Q: This site on Lactobacillus dephospho-CoA kinase mixes hydrophobic side chains with lysines, arginines and a few acids, so a binder has to cover greasy surface while living among charges. I have an 81-residue helical minibinder to start from.

The target is: MTFYLGLTGGIATGKSTASRILKDLGCQVIDSDLIAHQQAKVGQVSWQRILEEFGPDFFNEDKSLNRKKLGQYVFANPKALAKLSEITQGEVLKEVQKQMKDSQASVCVIDVPLLFEAGWQDYFDAVLLIVAPEEVELDRLMKRDSLSQAEAKRRMQAQLPLGEKRLLASYVLENTGTIEELRDKLSNLLKTIA

The starting binder is: EEEEIEEIRERFEELRRKFLEALEEDLEEDSPESRDTLLDEFAELIRFVRENEDFIREDVGDDFSLKGIYALYEFYTLDSN

Folding the sequences together gives this model.
């Protein structure tokens, strides 16, 4: 019986590193961002539904989405924004659920960067939240993206507050040390689950 | 009350305009700098919506929500590859 573990974390917390470690430890990993990217390509399901819902005026001559034109339209039209959200998030969730059902792994990890923001926490058996102290996240983000402290703080504040995420998560792991320390924490967590 | 609501509306329209400008710039330039500007405007917009949920619900509509904004963010950032 497969255990479904949602994986999320704030910006610059090391969630992608945690995802890779979990894969190395034998988990199947479903990457929701990769699914969304593939579904938006020409002829794919999200592309097709956007064409059906909004019409051809939002597409370039090469058939790719005109993201600028579509973004301007949906941002000016709340009902259109809601429809785009329903199409894109709904199709990603459908494919995620299909891959979950088809999984033969002992633990299947679903990597969702904005898991709580999208309201997906109840689709999994548990949710693992990767955190780091604010000053660690800030330093990592400033170095990674060459941002001022003010810019980095604004990016961190765009997500749901950490306190709210902690209340919703099943497991919380701090990524404040080395990759080896994070791997040990993740390995121990898998022993608890398995 | 009415004066406060107008100030909130003016700030929302400013944020909306700045976001659309940043989105247009990023789609044209597709550079680290244009992406950083877009992410900054997303962050400001998300904070505004979170802090002014009553205004959004009453004056903009239930369909304009944090879930929708996050879906739009994901839609545009994923296509940058």
């Amino acid at each position: 019986m497969t255990f479904y573990l949602g994986l999320t974390g704030g910006i610059a917390t090391g969630k992608s590193t945690a995802s890779r470690i979990l894969k190395d430890l034998g988990c199947q990993v479903i990457d929701s961002d990769l699914i969304a990217h593939q579904q938006a390509k020409v002829g794919q399901v999200s592309w097709q539904r956007i064409l059906e819902e909004f019409g051809p005026d939002f597409f370039n001559e090469d058939k790719s989405l005109n993201r600028k034109k579509l973004g301007q339209y949906v941002f000016a039209n709340p009902k259109a924004l809601a429809k785009l959200s329903e199409i894109t998030q709904g199709e990603v969730l459908k494919e995620v659920q299909k891959q979950m059902k088809d999984s033969q792994a002992s633990v299947c990890v679903i990597d969702v960067p904005l898991l709580f923001e999208a309201g997906w926490q109840d689709y999994f058996d548990a949710v693992l939240l990767i955190v780091a102290p604010e000053e660690v996240e800030l330093d990592r983000l400033m170095k990674r993206d060459s941002l001022s402290q003010a810019e980095a703080k604004r990016r961190m504040q765009a997500q749901l507050p950490l306190g709210e995420k902690r209340l919703l998560a099943s497991y919380v792991l701090e990524n404040t040390g080395t990759i080896e320390e994070l791997r040990d924490k993740l390995s121990n967590l898998l022993k608890t689950i398995a | 009350e009415e004066e406060e609501i107008e100030e909130i509306r003016e700030r929302f329209e400013e944020l909306r305009r700045k976001f659309l400008e940043a989105l247009e710039e990023d789609l044209e330039e597709d550079s680290p700098e244009s992406r950083d500007t877009l992410l900054d405007e997303f962050a400001e917009l998300i904070r505004f919506v979170r802090e002014n949920e009553d205004f959004i619900r009453e004056d903009v509509g239930d369909d304009f929500s944090l879930k929708g904004i996050y879906a739009l963010y994901e839609f545009y950032t994923l296509d940058s590859n």

How do they fit together?

A: The structures and outcomes here are all computed predictions, unconfirmed by measurement. Binder helices 1 and 2 and a loop gather around target Phe75, while helix 4 reaches target residues including Arg67, Leu81 and Ser85. Each candidate is compared with its parent, the best design so far.

Q: Binder Leu20 in helix 1 rests on target Gln72 and Phe75. In helix 4, Ile69 grazes target Leu81, and Tyr70 meets target Leu114 and Glu117. What does Leu20Met/Ile69Val/Tyr70Gln do to binding?

A: It is predicted to weaken binding, so the starting design remains the parent. No reliable bound structure emerges, and the blame cannot be divided among the mutations.

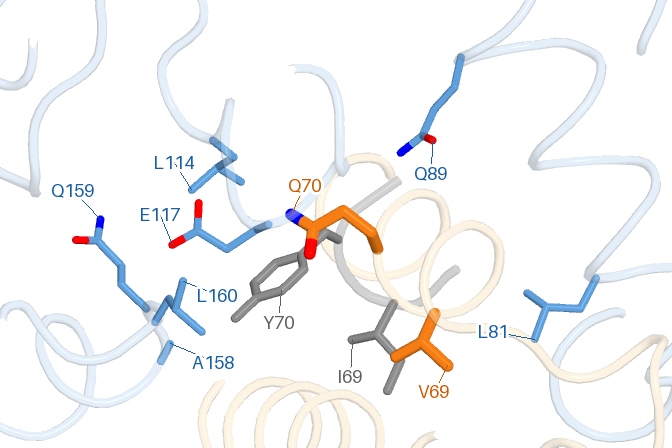
Tyr70Gln and Ile69Val, old side chains gray and new ones orange, with target residues including Leu81, Leu114 and Glu117 in blue. Only one of the repeated predictions is pictured each time, with dashes for its possible hydrogen bonds; some don't hold up in repeat predictions, and the text doesn't count them.

Q: Gly68 in binder helix 4 hardly reaches target Leu81 and Ser85. What is the expected affinity change for Gly68His?

A: An increase is expected, and this becomes the parent. Histidine lies against target Leu81, Ala82 and Ser85, probably filling space that glycine leaves empty. The gain comes despite lost contacts with target Gly71 and Ala36 elsewhere.

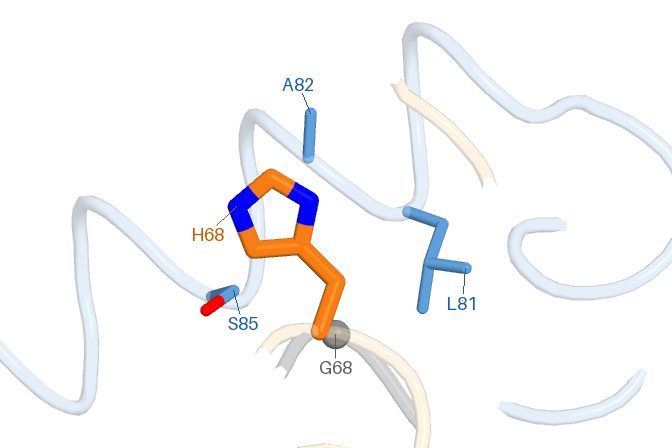
Gly68His beside target Leu81, Ala82 and Ser85.

Q: In binder helix 2, Leu39 touches target Arg155 and Glu44 forms a salt bridge with target Arg154. Is Leu39Glu/Glu44Phe/His68Val, which also replaces that new histidine, neutral for binding?

A: No, it's predicted to be very detrimental, with no dependable placement on the target. Losing the salt bridge or the histidine's packing could each contribute.

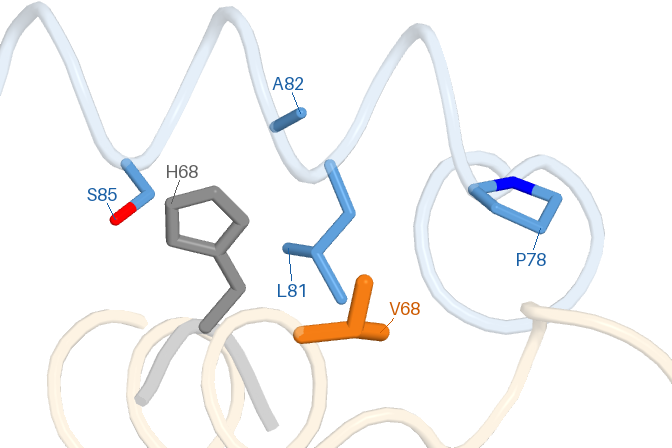
His68Val with target Pro78, Leu81, Ala82 and Ser85.

Q: The binder's own Phe75, in helix 4, nestles among target Leu65, Arg67, Leu70, Leu84 and Thr88. What's Phe75Leu likely to do to binding?

A: Likely diminish it. Leucine keeps the backbone hydrogen bond to target Arg67 but packs only against target Leu65. It seems too small for this pocket, and new contacts elsewhere with target Gly71 and Gln72 don't compensate.

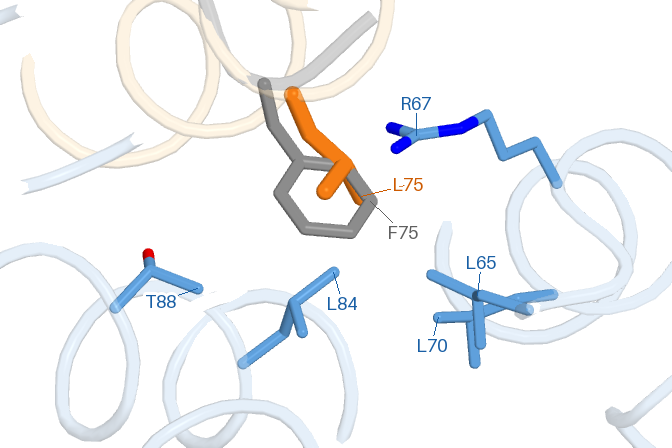
Binder Phe75Leu among target Leu65, Arg67, Leu70, Leu84 and Thr88.

Q: Binder His68 covers target Leu81, Ala82 and Ser85. Is His68Ile a gain-of-affinity substitution?

A: No, modelled affinity falls sharply, and the binding geometry is uncertain. Isoleucine, like the earlier valine, branches close to the backbone, which may fit poorly where these helices meet.

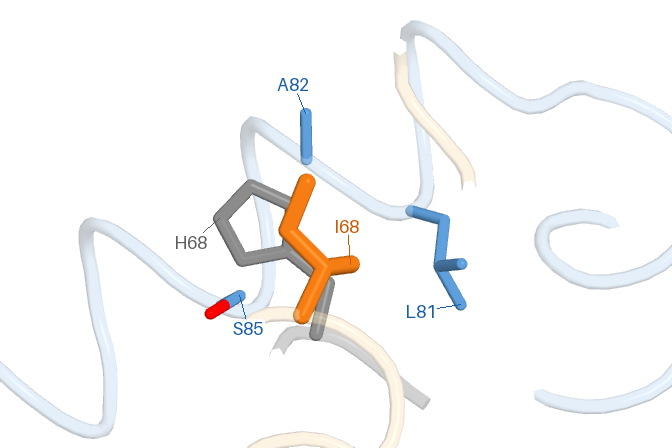
His68Ile facing target Leu81, Ala82 and Ser85.

Q: I'm deciding whether to order Tyr70Trp. The parent's tyrosine touches target Glu117 and hydrogen-bonds to the backbone of target Ala158. Does the candidate bind better or worse?

A: Worse; predicted binding drops. Tryptophan spreads over target Leu114, Glu117, Ala158 and Gln159 but loses that hydrogen bond. The tyrosine hydroxyl may be worth more than extra surface.

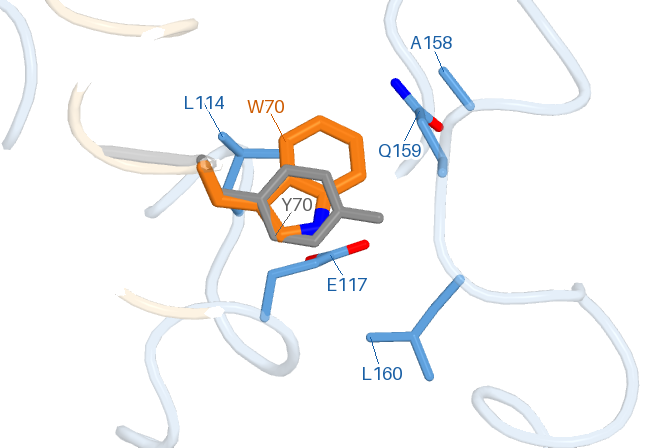
Tyr70Trp near target Leu114, Glu117, Ala158 and Gln159.

Q: Leu23 in binder helix 1 leans on target Gln72. What does Leu23Glu do to binding?

A: It greatly weakens computed binding and leaves no trustworthy complex. A charge may be costly where the interface would shield it from water.

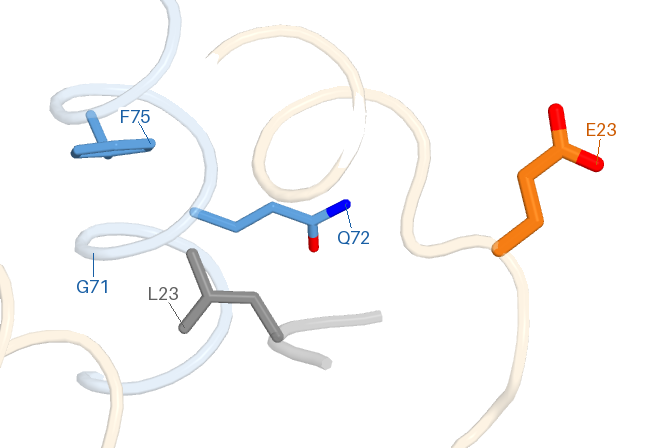
Leu23Glu laid onto the parent's pose, with target Gly71, Gln72 and Phe75.

Q: The binder's loop residue Asp63 touches target Pro78, Lys79 and Ala82. In helix 4, His68 covers target Leu81, Ala82 and Ser85, and Asp79 meets target Arg67. What affinity change is expected for Asp63Asn/His68Asp/Asp79Glu?

A: A predicted decrease. Binder Asp68 gains a hydrogen bond to target Ser85 and Glu79 a salt bridge to target Arg67, while Asn63 lets go of target Ala82. These contacts don't readily explain the decline.

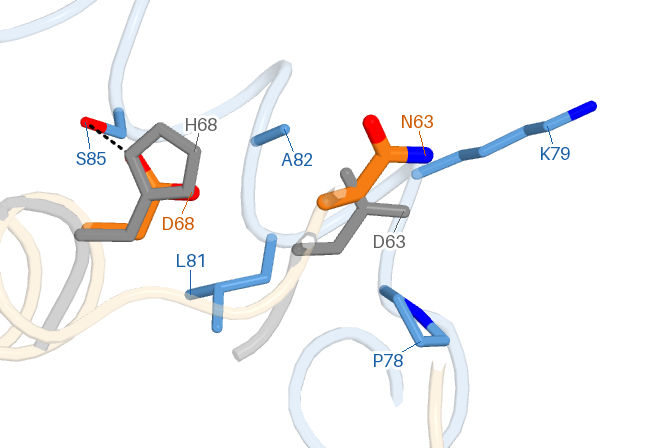
His68Asp and Asp63Asn with target Pro78, Lys79, Leu81, Ala82 and Ser85.

Q: Leu45 in binder helix 2 sits against target Phe75. Is Leu45Phe a neutral change?

A: Yes, about neutral in the prediction, so the parent keeps leucine. Phenylalanine meets the same target ring, suggesting that either hydrophobic side chain serves.

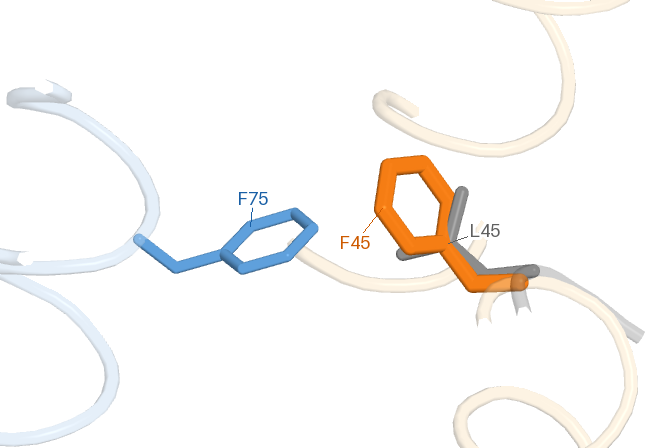
Leu45Phe next to target Phe75.

Q: Returning to binder Leu23, against target Gln72, what's Leu23Lys likely to do?

A: Likely diminish binding severely, with no clear bound arrangement. Since both charges fare badly, the position probably needs a nonpolar side chain.

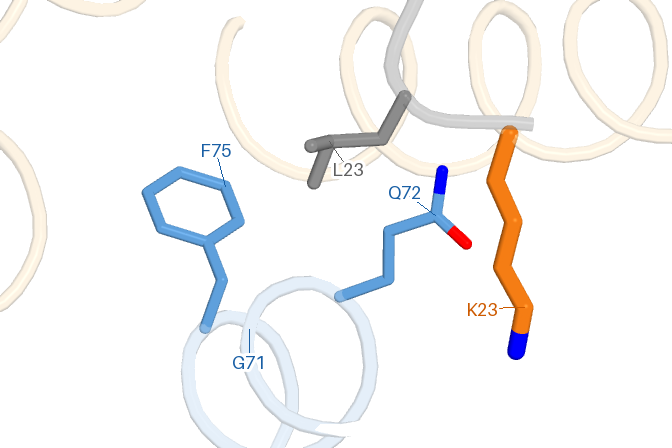
Leu23Lys with target Gly71, Gln72 and Phe75.

Q: Phe64 in the binder's loop contacts target Phe75, Pro78 and Leu81. Does Phe64Asp gain affinity?

A: No, it greatly reduces predicted affinity, and the binder cannot be placed reliably. A small, charged carboxylate is presumably a poor substitute for a ring on this hydrophobic patch.

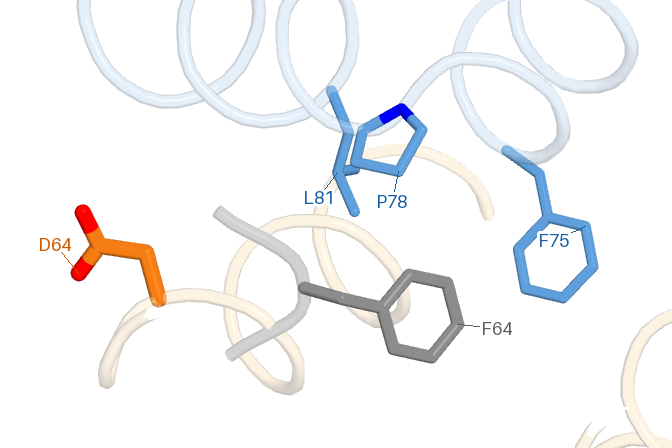
Phe64Asp laid onto the parent's pose, with target Phe75, Pro78 and Leu81.

Q: Arg35 in binder helix 2 lies close to target Lys68. If I order Arg35Leu, should it bind better or worse than the parent?

A: Far better, by prediction, and it becomes the parent. Leucine makes no lasting target contact, so the benefit probably comes from removing repulsion between positive charges. A mutation can help without adding a contact of its own.

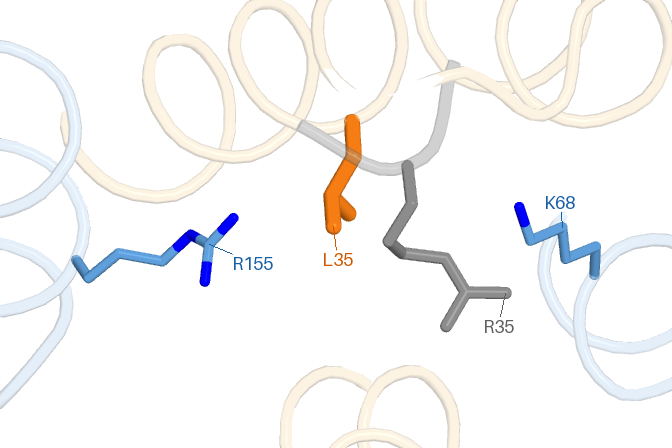
Arg35Leu with target Lys68 and Arg155.

Q: Binder Phe64 still rests on target Phe75, Pro78 and Leu81. What does Phe64Tyr do to binding?

A: It strengthens modelled binding and is carried forward. Tyrosine keeps the ring's packing and adds a hydrogen bond to the backbone of target Phe75, a plausible source of the gain. Binder Arg16 also picks up a hydrogen bond to the backbone of target Ala76.

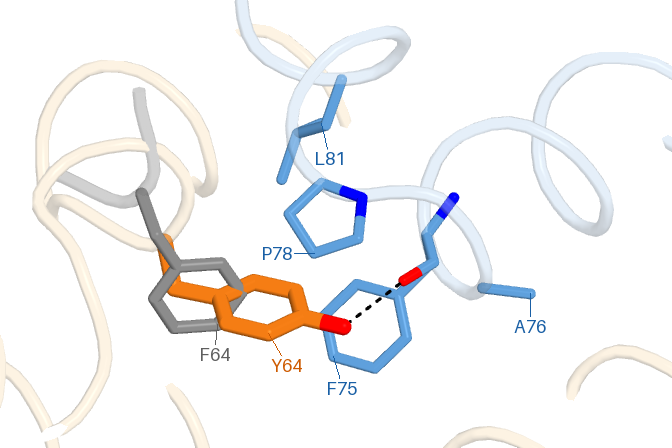
Phe64Tyr beside target Phe75, Ala76, Pro78 and Leu81.

Q: In binder helix 4, Ala71 touches target Ser85 and Gln89, Leu72 touches target Phe75 and Leu81, and the binder's Phe75 occupies its leucine-lined pocket. What affinity change is expected for Ala71Lys/Leu72Phe/Phe75Tyr?

A: A large computed decrease, without a credible complex. Every mutation adds bulk, so crowding is plausible, though none can be singled out.

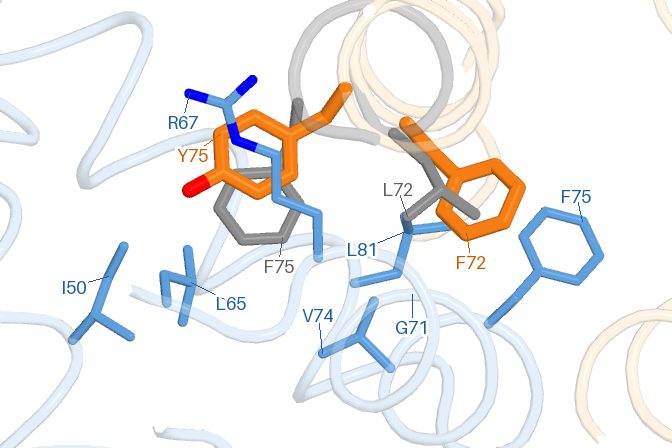
Binder Phe75Tyr and Leu72Phe with target residues including Ile50, Leu65, Phe75 and Leu81.

Q: Tyr76 in binder helix 4 lies along target Lys68. Is Tyr76Leu neutral as far as binding goes?

A: Yes, it's predicted to be roughly neutral, and the parent stays. Leucine touches the same lysine, so the ring appears dispensable. Elsewhere some packing is gained, while binder Asp30 loses its salt bridge to that lysine.

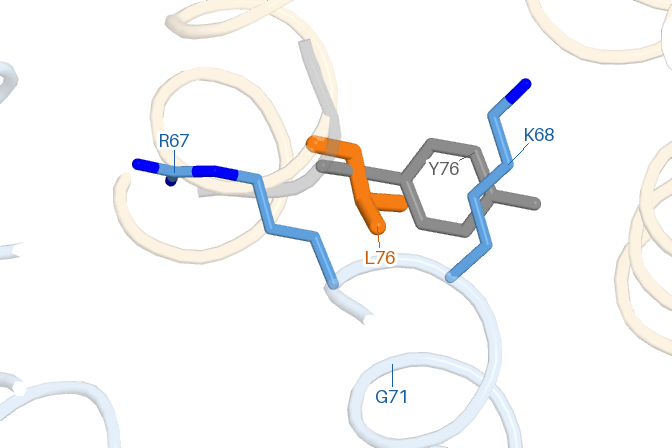
Tyr76Leu near target Arg67, Lys68 and Gly71.

Q: Glu24 in binder helix 1 brushes target Gln72, while binder Tyr64 and Leu72 both contact target Phe75 and Leu81. What's Glu24Phe/Tyr64Phe/Leu72Gln likely to do?

A: Likely diminish binding greatly; no pose is convincing. It undoes the favorable tyrosine and puts a polar amide at a hydrophobic contact. Both may hurt, but the individual effects are unresolved.

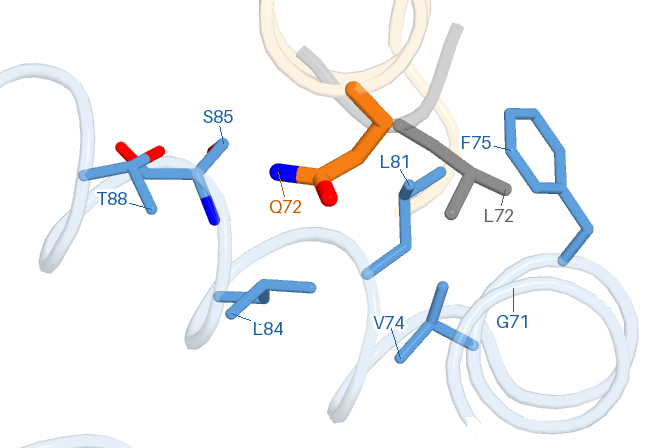
Leu72Gln with target residues including Val74, Phe75, Leu81 and Leu84.

Q: In binder helix 2, Asp36 skims target Arg155, Leu45 meets target Phe75, and Arg47 hydrogen-bonds to target Gln157. Is Asp36Asn/Leu45Phe/Arg47Ile a gain-of-affinity change?

A: Yes, predicted affinity improves, and the mutations are kept. Asn36 hydrogen-bonds to target Glu151 and Arg155, Phe45 stays on target Phe75, and Ile47 lies against target Arg154 and Gln157. An amide can both donate and accept hydrogen bonds, which may suit those oppositely charged neighbors, and removing arginine may ease repulsion. No single mutation earns the credit, though Leu45Phe alone is about neutral in an earlier parent.

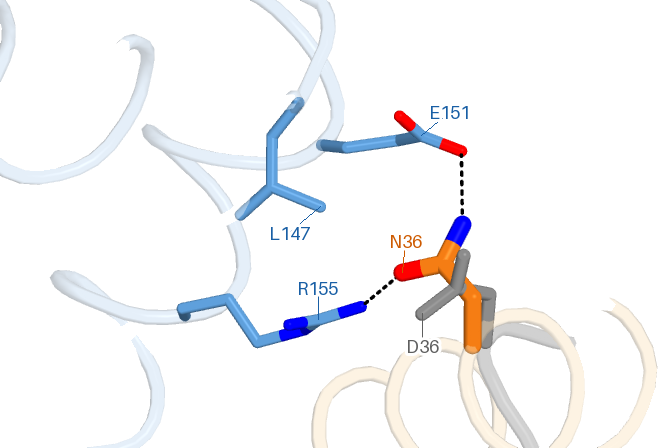
Asp36Asn with target Leu147, Glu151 and Arg155.

Q: Which design comes out best overall?

A: The one carrying Arg35Leu/Asp36Asn/Leu45Phe/Arg47Ile/Phe64Tyr/Gly68His. It is predicted to bind far better than the start, with a confidently modelled interface.

Its sequence is: EEEEIEEIRERFEELRRKFLEALEEDLEEDSPESLNTLLDEFAEFIIFVRENEDFIREDVGDDYSLKHIYALYEFYTLDSN

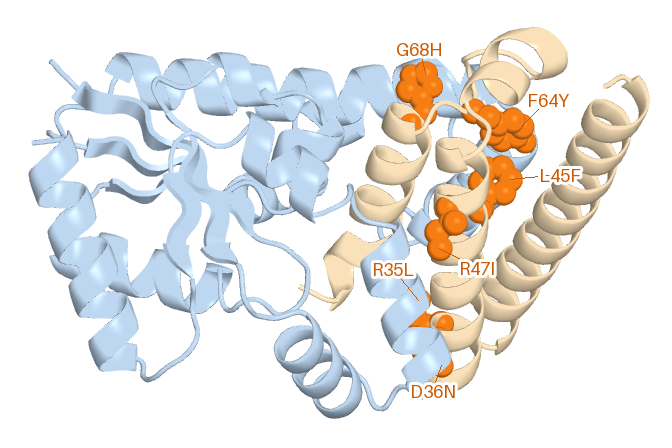
The final complex, with the target pale blue, the binder pale orange, and side chains that differ from the start as orange spheres.

Q: So what does this target want from a binder?

A: The predictions favor hydrophobic cover around target Phe75 and Leu81, supplied by binder positions including 19, 20, 23, 45, 64 and 72. They prefer leucine at binder position 23, tyrosine at 64, histidine at 68, and phenylalanine at 75 to fill the leucine-lined pocket. Binder Tyr64 and Tyr70 both pair packing with a hydrogen bond to the target backbone, while positions 45 and 76 accept leucine or the aromatic residue tried.

Along binder helix 2, they favor uncharged leucine at 35, away from any repulsion with target Lys68, and Asn36, Phe45 and Ile47 as a set, with Asp40 and Glu44 left to pair with target Arg154. They disfavor either charge at binder position 23, aspartate at 64, isoleucine and perhaps other beta-branched residues at 68, tryptophan at 70, leucine at 75, and enlarging 71, 72 and 75 together.